Side-chain changes in a nanobody modelled against a DUF4303 domain-containing protein

The nanobody covered a surface of exposed strands, aspartate-rich loops and flanking helices on its target, a DUF4303 domain-containing protein from Eubacteriales. All structures and outcomes described here were computed, and none was measured.

Target sequence: MEQFFLDLQPAIEKAVRHTMEKIRLEIGKEHIYSAALVTDSDCITLFLAVNTEEALARRDETDRTPERLAELRKYWSEELVSHVADGSFSLNRYIPDEWGYSDGTNSELNQVSRQLYDQEATLSDTDDDAYDEVHEQFQEQFLETVALVFETLQAEGVFAPETLCFISMSDDDRTPDIEDDSARRLNTPEQYEQFQTWASFFNG

Starting nanobody (VHH): QVQLQESGGGLVQAGGSLRLSCAASGSIPRRYDMTWYRQAPGKQREWVATMASIGMAAYASSVEGRFTLSRDNAKNTVYLQMNSLKPEDTAVYYCNLSIDSKKYWGQGTQVTVSS

Folding the sequences together gives this model.
């Protein structure tokens, strides 16, 4: 398990570095404000999502249409939606699912996802009583590895200092804690305060 | 109270194509992943592909380049387009929906690829 993540870390770094080169060509002159590495609750996938201020503004404009506001009310409180409607809250700022740029089909991160699945699948051969503990260790080591990838790439300048970096999980109720912990770790106190201010709109 | 309905399985000759559908109904949250697994007789269930909530897909090496996922968020449906089918793709295909670490399974759809 430990050697697996030691070998995986440089593979993720390579895949993310190359994906960011492609995304920068796609975005042109737009201004990146945030990037996220996104996994699932079993930690068998890894994807990169990136957003720009310009893409966010286009999405915010769309979210203020009557049709989109009606759809948002299915999932969010009237108080939150009213702030979306009047422009005082940018709902999608740190929701990677709604961002404008991501790794493409058959990306190098797909190879990382295959390795994750193959390794996670070996855990099903363990005793049922031990499986939960071993799987939790797998998840913890994976999330630590992803944080180290971000730190390495930040030091290389792959992510600019103004880019808020965090880790997200697409299907887990722990997602707010995972996002908060990584946002605190990977960014300046000022950037983290901006993330917390945004997040406070969901605490109602 | 999530229900999954799989469709699109059947018998096809090698080299042919099929499109599987997995439609989710009930109390479906905004964020969920859908995964296809398959199981041939006498074998362990194997991962085929995952469509993550961010709209991206990951594929097992055995199907990469031949199978393609797509998603219709308005219908809460994920499609698996299976091209260049081989006899070794013969299996029961199961869709799985993951919400807050809880897994929901369909009943499966049989895919049979004849030589």
């Amino acid at each position: 398990m430990e050697q697996f993540f030691l070998d995986l870390q440089p593979a993720i770094e390579k895949a993310v570095r190359h994906t960011m080169e492609k995304i920068r060509l796609e975005i042109g002159k737009e201004h990146i404000y945030s990037a996220a590495l996104v996994t699932d609750s079993d930690c068998i996938t890894l994807f990169l999502a990136v957003n720009t201020e310009e893409a966010l503004a286009r999405r915010d404009e769309t979210d203020r249409t009557p049709e989109r506001l009606a759809e948002l009310r299915k999932y969010w409180s009237e108080e939150l939606v009213s702030h979306v409607a009047d422009g005082s809250f940018s709902l999608n700022r740190y929701i990677p699912d709604e961002w404008g740029y991501s790794d493409g089909t058959n990306s190098e991160l797909n190879q990382v996802s295959r390795q994750l699945y193959d390794q996670e699948a070996t855990l099903s051969d363990t005793d049922d009583d031990a499986y939960d503990e071993v799987h939790e260790q797998f998840q913890e080591q994976f999330l630590e590895t992803v944080a180290l990838v971000f730190e390495t790439l930040q030091a290389e300048g792959v992510f600019a200092p103004e880019t808020l970096c965090f880790i997200s999980m697409s299907d887990d109720d722990r997602t707010p804690d995972i996002e908060d912990d990584s946002a605190r770790r990977l960014n300046t106190p000022e950037q983290y305060e901006q993330f917390q201010t945004w997040a406070s709109f969901f605490n109602g | 109270q999530v229900q999954l309905q799989e469709s699109g399985g059947g018998l096809v000759q090698a080299g042919g194509s099929l499109r599987l559908s997995c439609a989710a109904s009930g109390s479906i949250p905004r964020r969920y992943d859908m995964t296809w697994y398959r199981q041939a007789p006498g074998k362990q269930r194997e991962w085929v592909a995952t469509m993550a909530s961010i709209g991206m897909a990951a594929y097992a090496s055995s199907v990469e380049g031949r199978f393609t996922l797509s998603r219709d968020n308005a219908k809460n449906t994920v499609y698996l387009q299976m091209n260049s089918l081989k006899p070794e793709d013969t299996a029961v295909y199961y869709c799985n929906l993951s919400i807050d670490s809880k897994k929901y399974w369909g009943q499966g759809t049989q895919v049979t690829v004849s030589s």

Residues are numbered sequentially along each chain, without an antibody numbering scheme. In the starting model, the binder's CDR2 lay over target F47, CDR1 and CDR3 approached the acidic loops, and the framework met the helix bearing target R114 and Y117. Each candidate was made from, and compared with, the best design at that point, called the parent. Changed positions always belong to the binder.

1. Three changes, Y to H at position 59 in CDR2 and S to R at position 98 and I to L at position 99 in CDR3, left the candidate level with the parent in the prediction. R98 traded the serine's hydrogen bond to target D171 for a salt bridge with target D42. H59 kept the backbone hydrogen bond to target N110 and added one to R114, while L99 only grazed target D171, as I99 had. The new contacts brought no net gain, and the parent stayed.

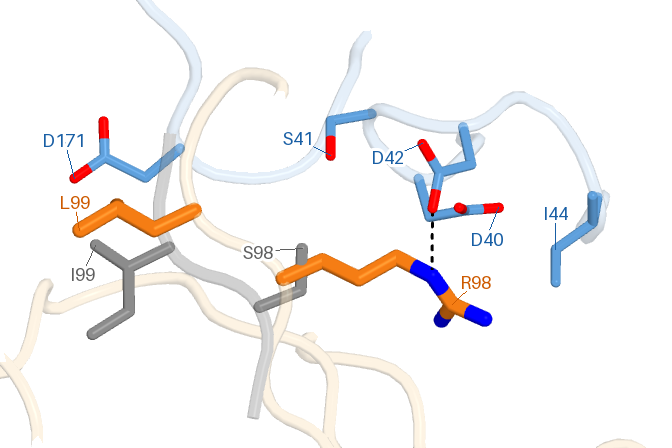
S to R at position 98 and I to L at position 99 near target D40, S41, D42, I44 and D171, with old side chains gray, new ones orange and target residues blue. Throughout, dashed lines are the polar contacts of just the one model drawn; the text follows the consensus of the predictions, so the two can differ.

2. Changing A to G at position 57 in CDR2 made no appreciable difference to predicted binding. Both residues merely brushed target F47 and N110, so the methyl group apparently contributed little. The change was not kept.

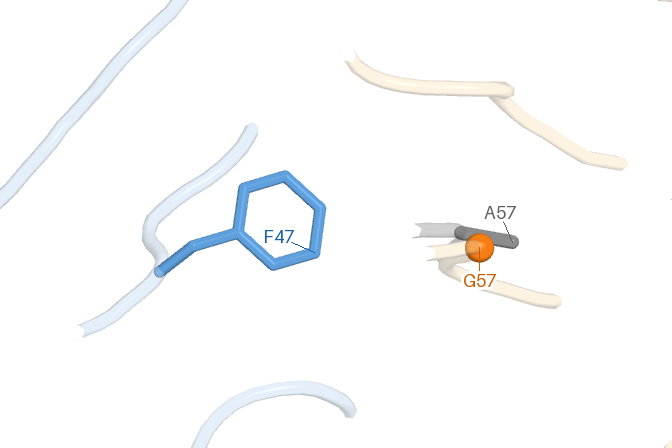
A to G at position 57, beside target F47.

3. With P to S at position 29 in CDR1, the candidate was a poorer predicted binder. The proline had lightly touched target Y75, whereas the serine found no stable partner. Binder R30 also lost its contact with that tyrosine, although binder R31 gained a backbone hydrogen bond to target D171. Without the rigid proline, the loop may have shifted away from Y75. The starting design remained the parent.

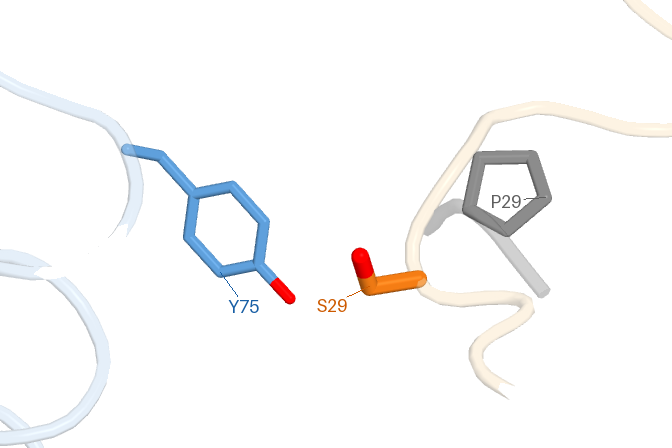
P to S at position 29 near target Y75, with the old binder laid onto the new pose.

4. A candidate combining P to S at position 29 and D to A at position 33 in CDR1 with D to G at position 100 in CDR3 came out ahead in the prediction. D33 had hydrogen-bonded to target S170 but sat close to the like charges of target D40 and D171; A33 made only light contact with D40 and S170. D100 had rested against target D173, with a backbone bond to D171, and G100 instead made backbone hydrogen bonds to target S41 and D172. This time S29 hydrogen-bonded to target D171, and binder S98 gained a bond to target D42.

Removing carboxylates from an acidic surface probably relieved repulsion. No single change could be credited, however, and the serine alone had been unfavorable. All three were carried forward in the new parent.

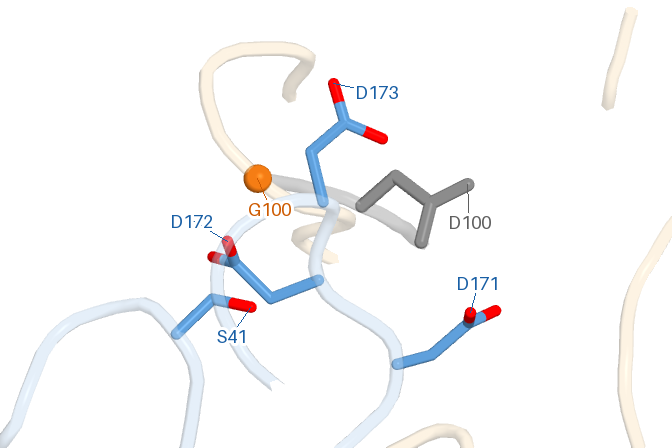
D to G at position 100, among target S41, D171, D172 and D173.

5. A to N at position 52 in CDR2 gave a much poorer predicted binder. The alanine had sat against the ring of target F47, and with asparagine the complex could not be modelled reliably. A larger, polar side chain plausibly did not fit this close, nonpolar contact. The alanine was retained.

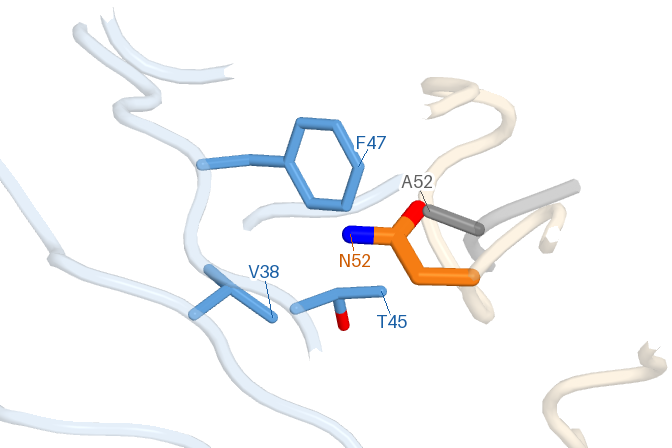
A to N at position 52, with target V38, T45 and F47.

6. After R was changed to L at position 31 in CDR1, the candidate fell far behind in the prediction. The arginine had formed salt bridges with target D97 and E179, a hydrogen bond to S168 and a backbone bond to D171. The leucine variant had no dependable placement on the target. Leucine offers neither charge nor side-chain hydrogen bonds, which suggested that R31 was an electrostatic anchor, and the arginine stayed.

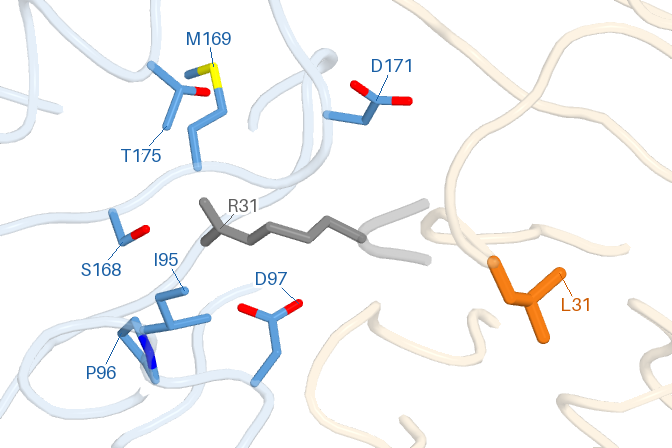
R to L at position 31 near target D97, S168, M169 and D171, with the variant laid onto the earlier design's pose.

7. Changing T to Y at position 50 in CDR2 produced a far poorer predicted binder. The compact threonine had fitted against target T45, but the tyrosine left the binding position uncertain. Its ring was probably too large for the space over the target's strands. The parent was unchanged.

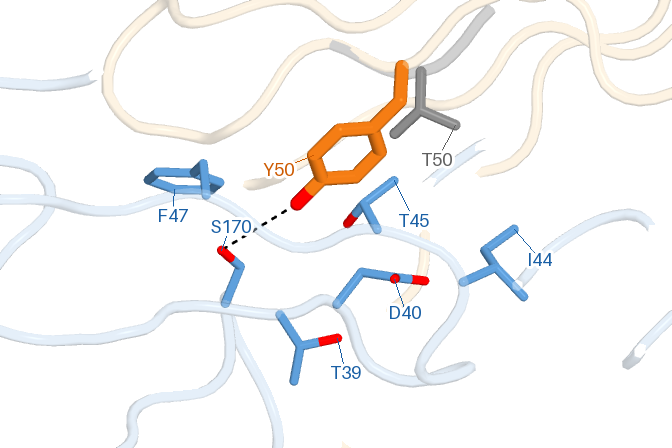
T to Y at position 50, near target D40, I44, T45 and F47.

8. The change of S to K at position 29 came out behind in the prediction. The serine's hydrogen bond to target D171 gave way to a glancing contact, and the lysine formed no salt bridge. A positive charge near an acidic loop was thus not sufficient, perhaps because the long side chain was poorly placed to pair with it. S29 was kept.

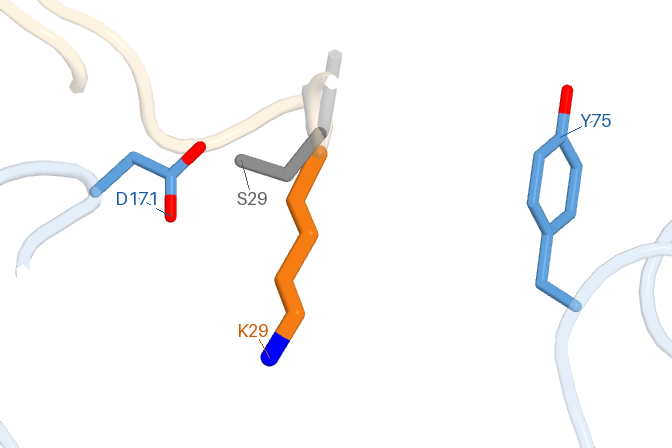
S to K at position 29, with target Y75 and D171.

9. With A to S at position 57, the candidate was a poorer predicted binder and was set aside. Serine, like alanine, only skimmed target F47 and N110, so the contacts did not explain the loss. Since glycine had been tolerated in an earlier parent, the added hydroxyl may have been the liability.

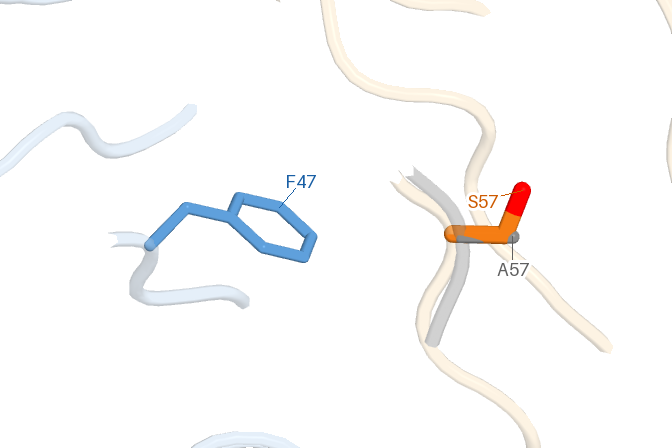
A to S at position 57, beside target F47.

10. Y to R at position 59 put the candidate behind the parent in the prediction. Both residues made backbone hydrogen bonds to target N110 and R114, leaving no contact difference to account for the result. A positive charge near target R114, or the loss of a ring that supported the binder's own structure, could have been responsible. The change was dropped.

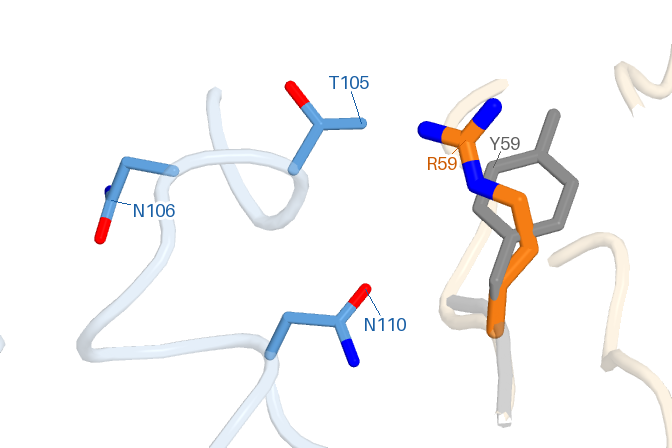
Y to R at position 59, near target T105, N106 and N110.

11. When Y was changed to F at position 59, predicted binding was essentially unaltered. The backbone bonds to target N110 and R114 persisted, although binder R30 lost contact with target Y75. The tyrosine hydroxyl therefore seemed dispensable, but removing it offered no advantage and Y59 stayed.

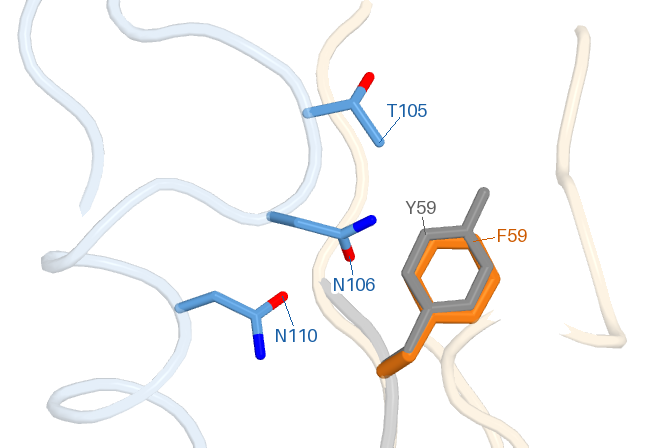
Y to F at position 59, near target T105, N106 and N110.

12. M to A at position 56 in CDR2 yielded a better predicted binder. The methionine had lain against target F47 and G104, and the alanine kept only the contact with F47. The contacts alone did not explain the gain; a long, flexible side chain may have crowded the polar loop around target G104, while a methyl group sufficed at the ring. This candidate became the parent.

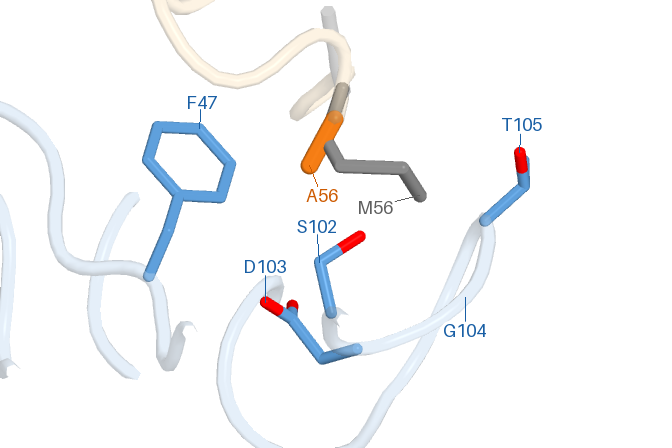
M to A at position 56, with target F47 and the loop from S102 to T105.

13. The candidate carrying S to N at position 53 in CDR2 came out ahead in the prediction. Asparagine preserved the serine's hydrogen bond to target D97 and also nestled against D97 and S170. The larger amide apparently filled this polar site more fully. A like-charge approach between binder R30 and target R59 disappeared as well, which may have helped. The change was carried forward.

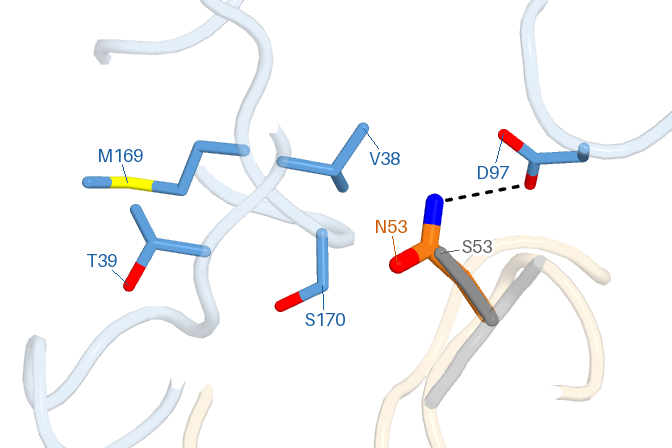
S to N at position 53, among target V38, D97, M169 and S170.

14. Together, A to S at position 52, I to M at position 54 and Y to L at position 59, all in CDR2, made a much poorer predicted binder. Each kept its predecessor's partners on the target: S52 touched F47, M54 lay among V38, F47, P96 and D97, and L59 made backbone bonds to N110 and R114. Elsewhere, binder R30 lost contact with target Y75, binder S61 with target R114, and binder G100 its bond to target S41. These scattered losses suggested a subtly altered fit that could not be assigned to any one change. None was kept.

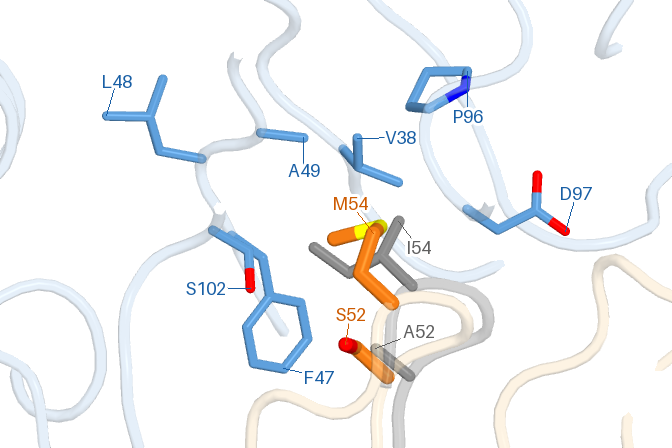
I to M at position 54 and A to S at position 52, near target V38, F47, P96 and D97.

15. Y to P at position 59 left the candidate far behind in the prediction. The backbone hydrogen bond to target R114 survived, but that to N110 was lost, and binder I54 gained contact with target A49. Proline has no backbone NH to donate and restricts the chain's shape, either of which could explain the loss. The parent was retained.

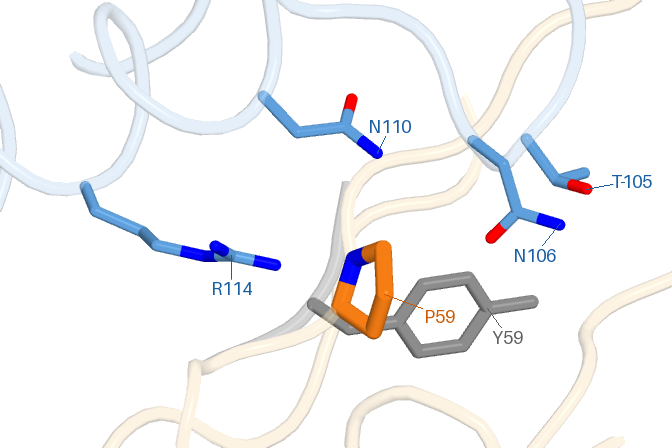
Y to P at position 59, with target T105, N106, N110 and R114.

The best design overall was candidate 13, a much better predicted binder than the starting nanobody, with a confidently modelled interface. It carried P to S at position 29, D to A at position 33, S to N at position 53, M to A at position 56 and D to G at position 100.

Final nanobody: QVQLQESGGGLVQAGGSLRLSCAASGSISRRYAMTWYRQAPGKQREWVATMANIGAAAYASSVEGRFTLSRDNAKNTVYLQMNSLKPEDTAVYYCNLSIGSKKYWGQGTQVTVSS

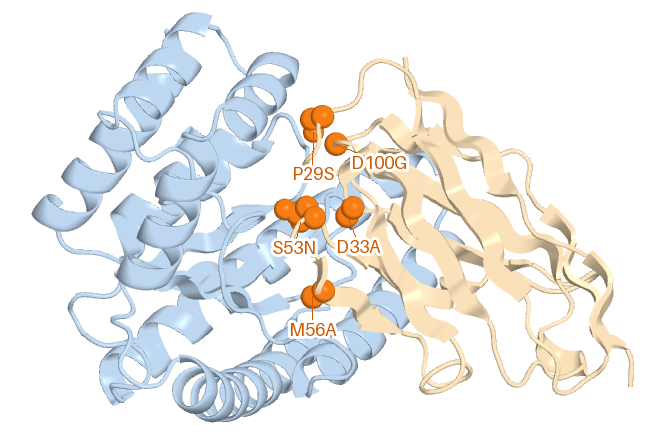
The whole final complex, with the target pale blue, the binder pale orange and side chains that differ from the start shown as orange spheres.

The predictions favored a binder that met the target's acidic loops with well-placed positive or neutral groups. Binder R31 paired with target D97 and E179, N53 bonded to target D97, and S29 to target D171. Binder A33 and G100, introduced together with S29, avoided placing acid against acid. Over target F47 and T45, the predictions favored compact side chains at binder positions 50, 52 and 56, beside the hydrophobic I54. Position 59 fared best with an aromatic ring and a backbone free to bond to target N110 and R114.

Binder W47 against target R114 and Y117, and salt bridges from binder E64 to target R114 and binder K103 to target D42, completed the interface, though these positions were never varied. The predictions disfavored loss of R31, a bulky ring at position 50, asparagine at 52, serine at 57, lysine at 29, and arginine or proline at 59.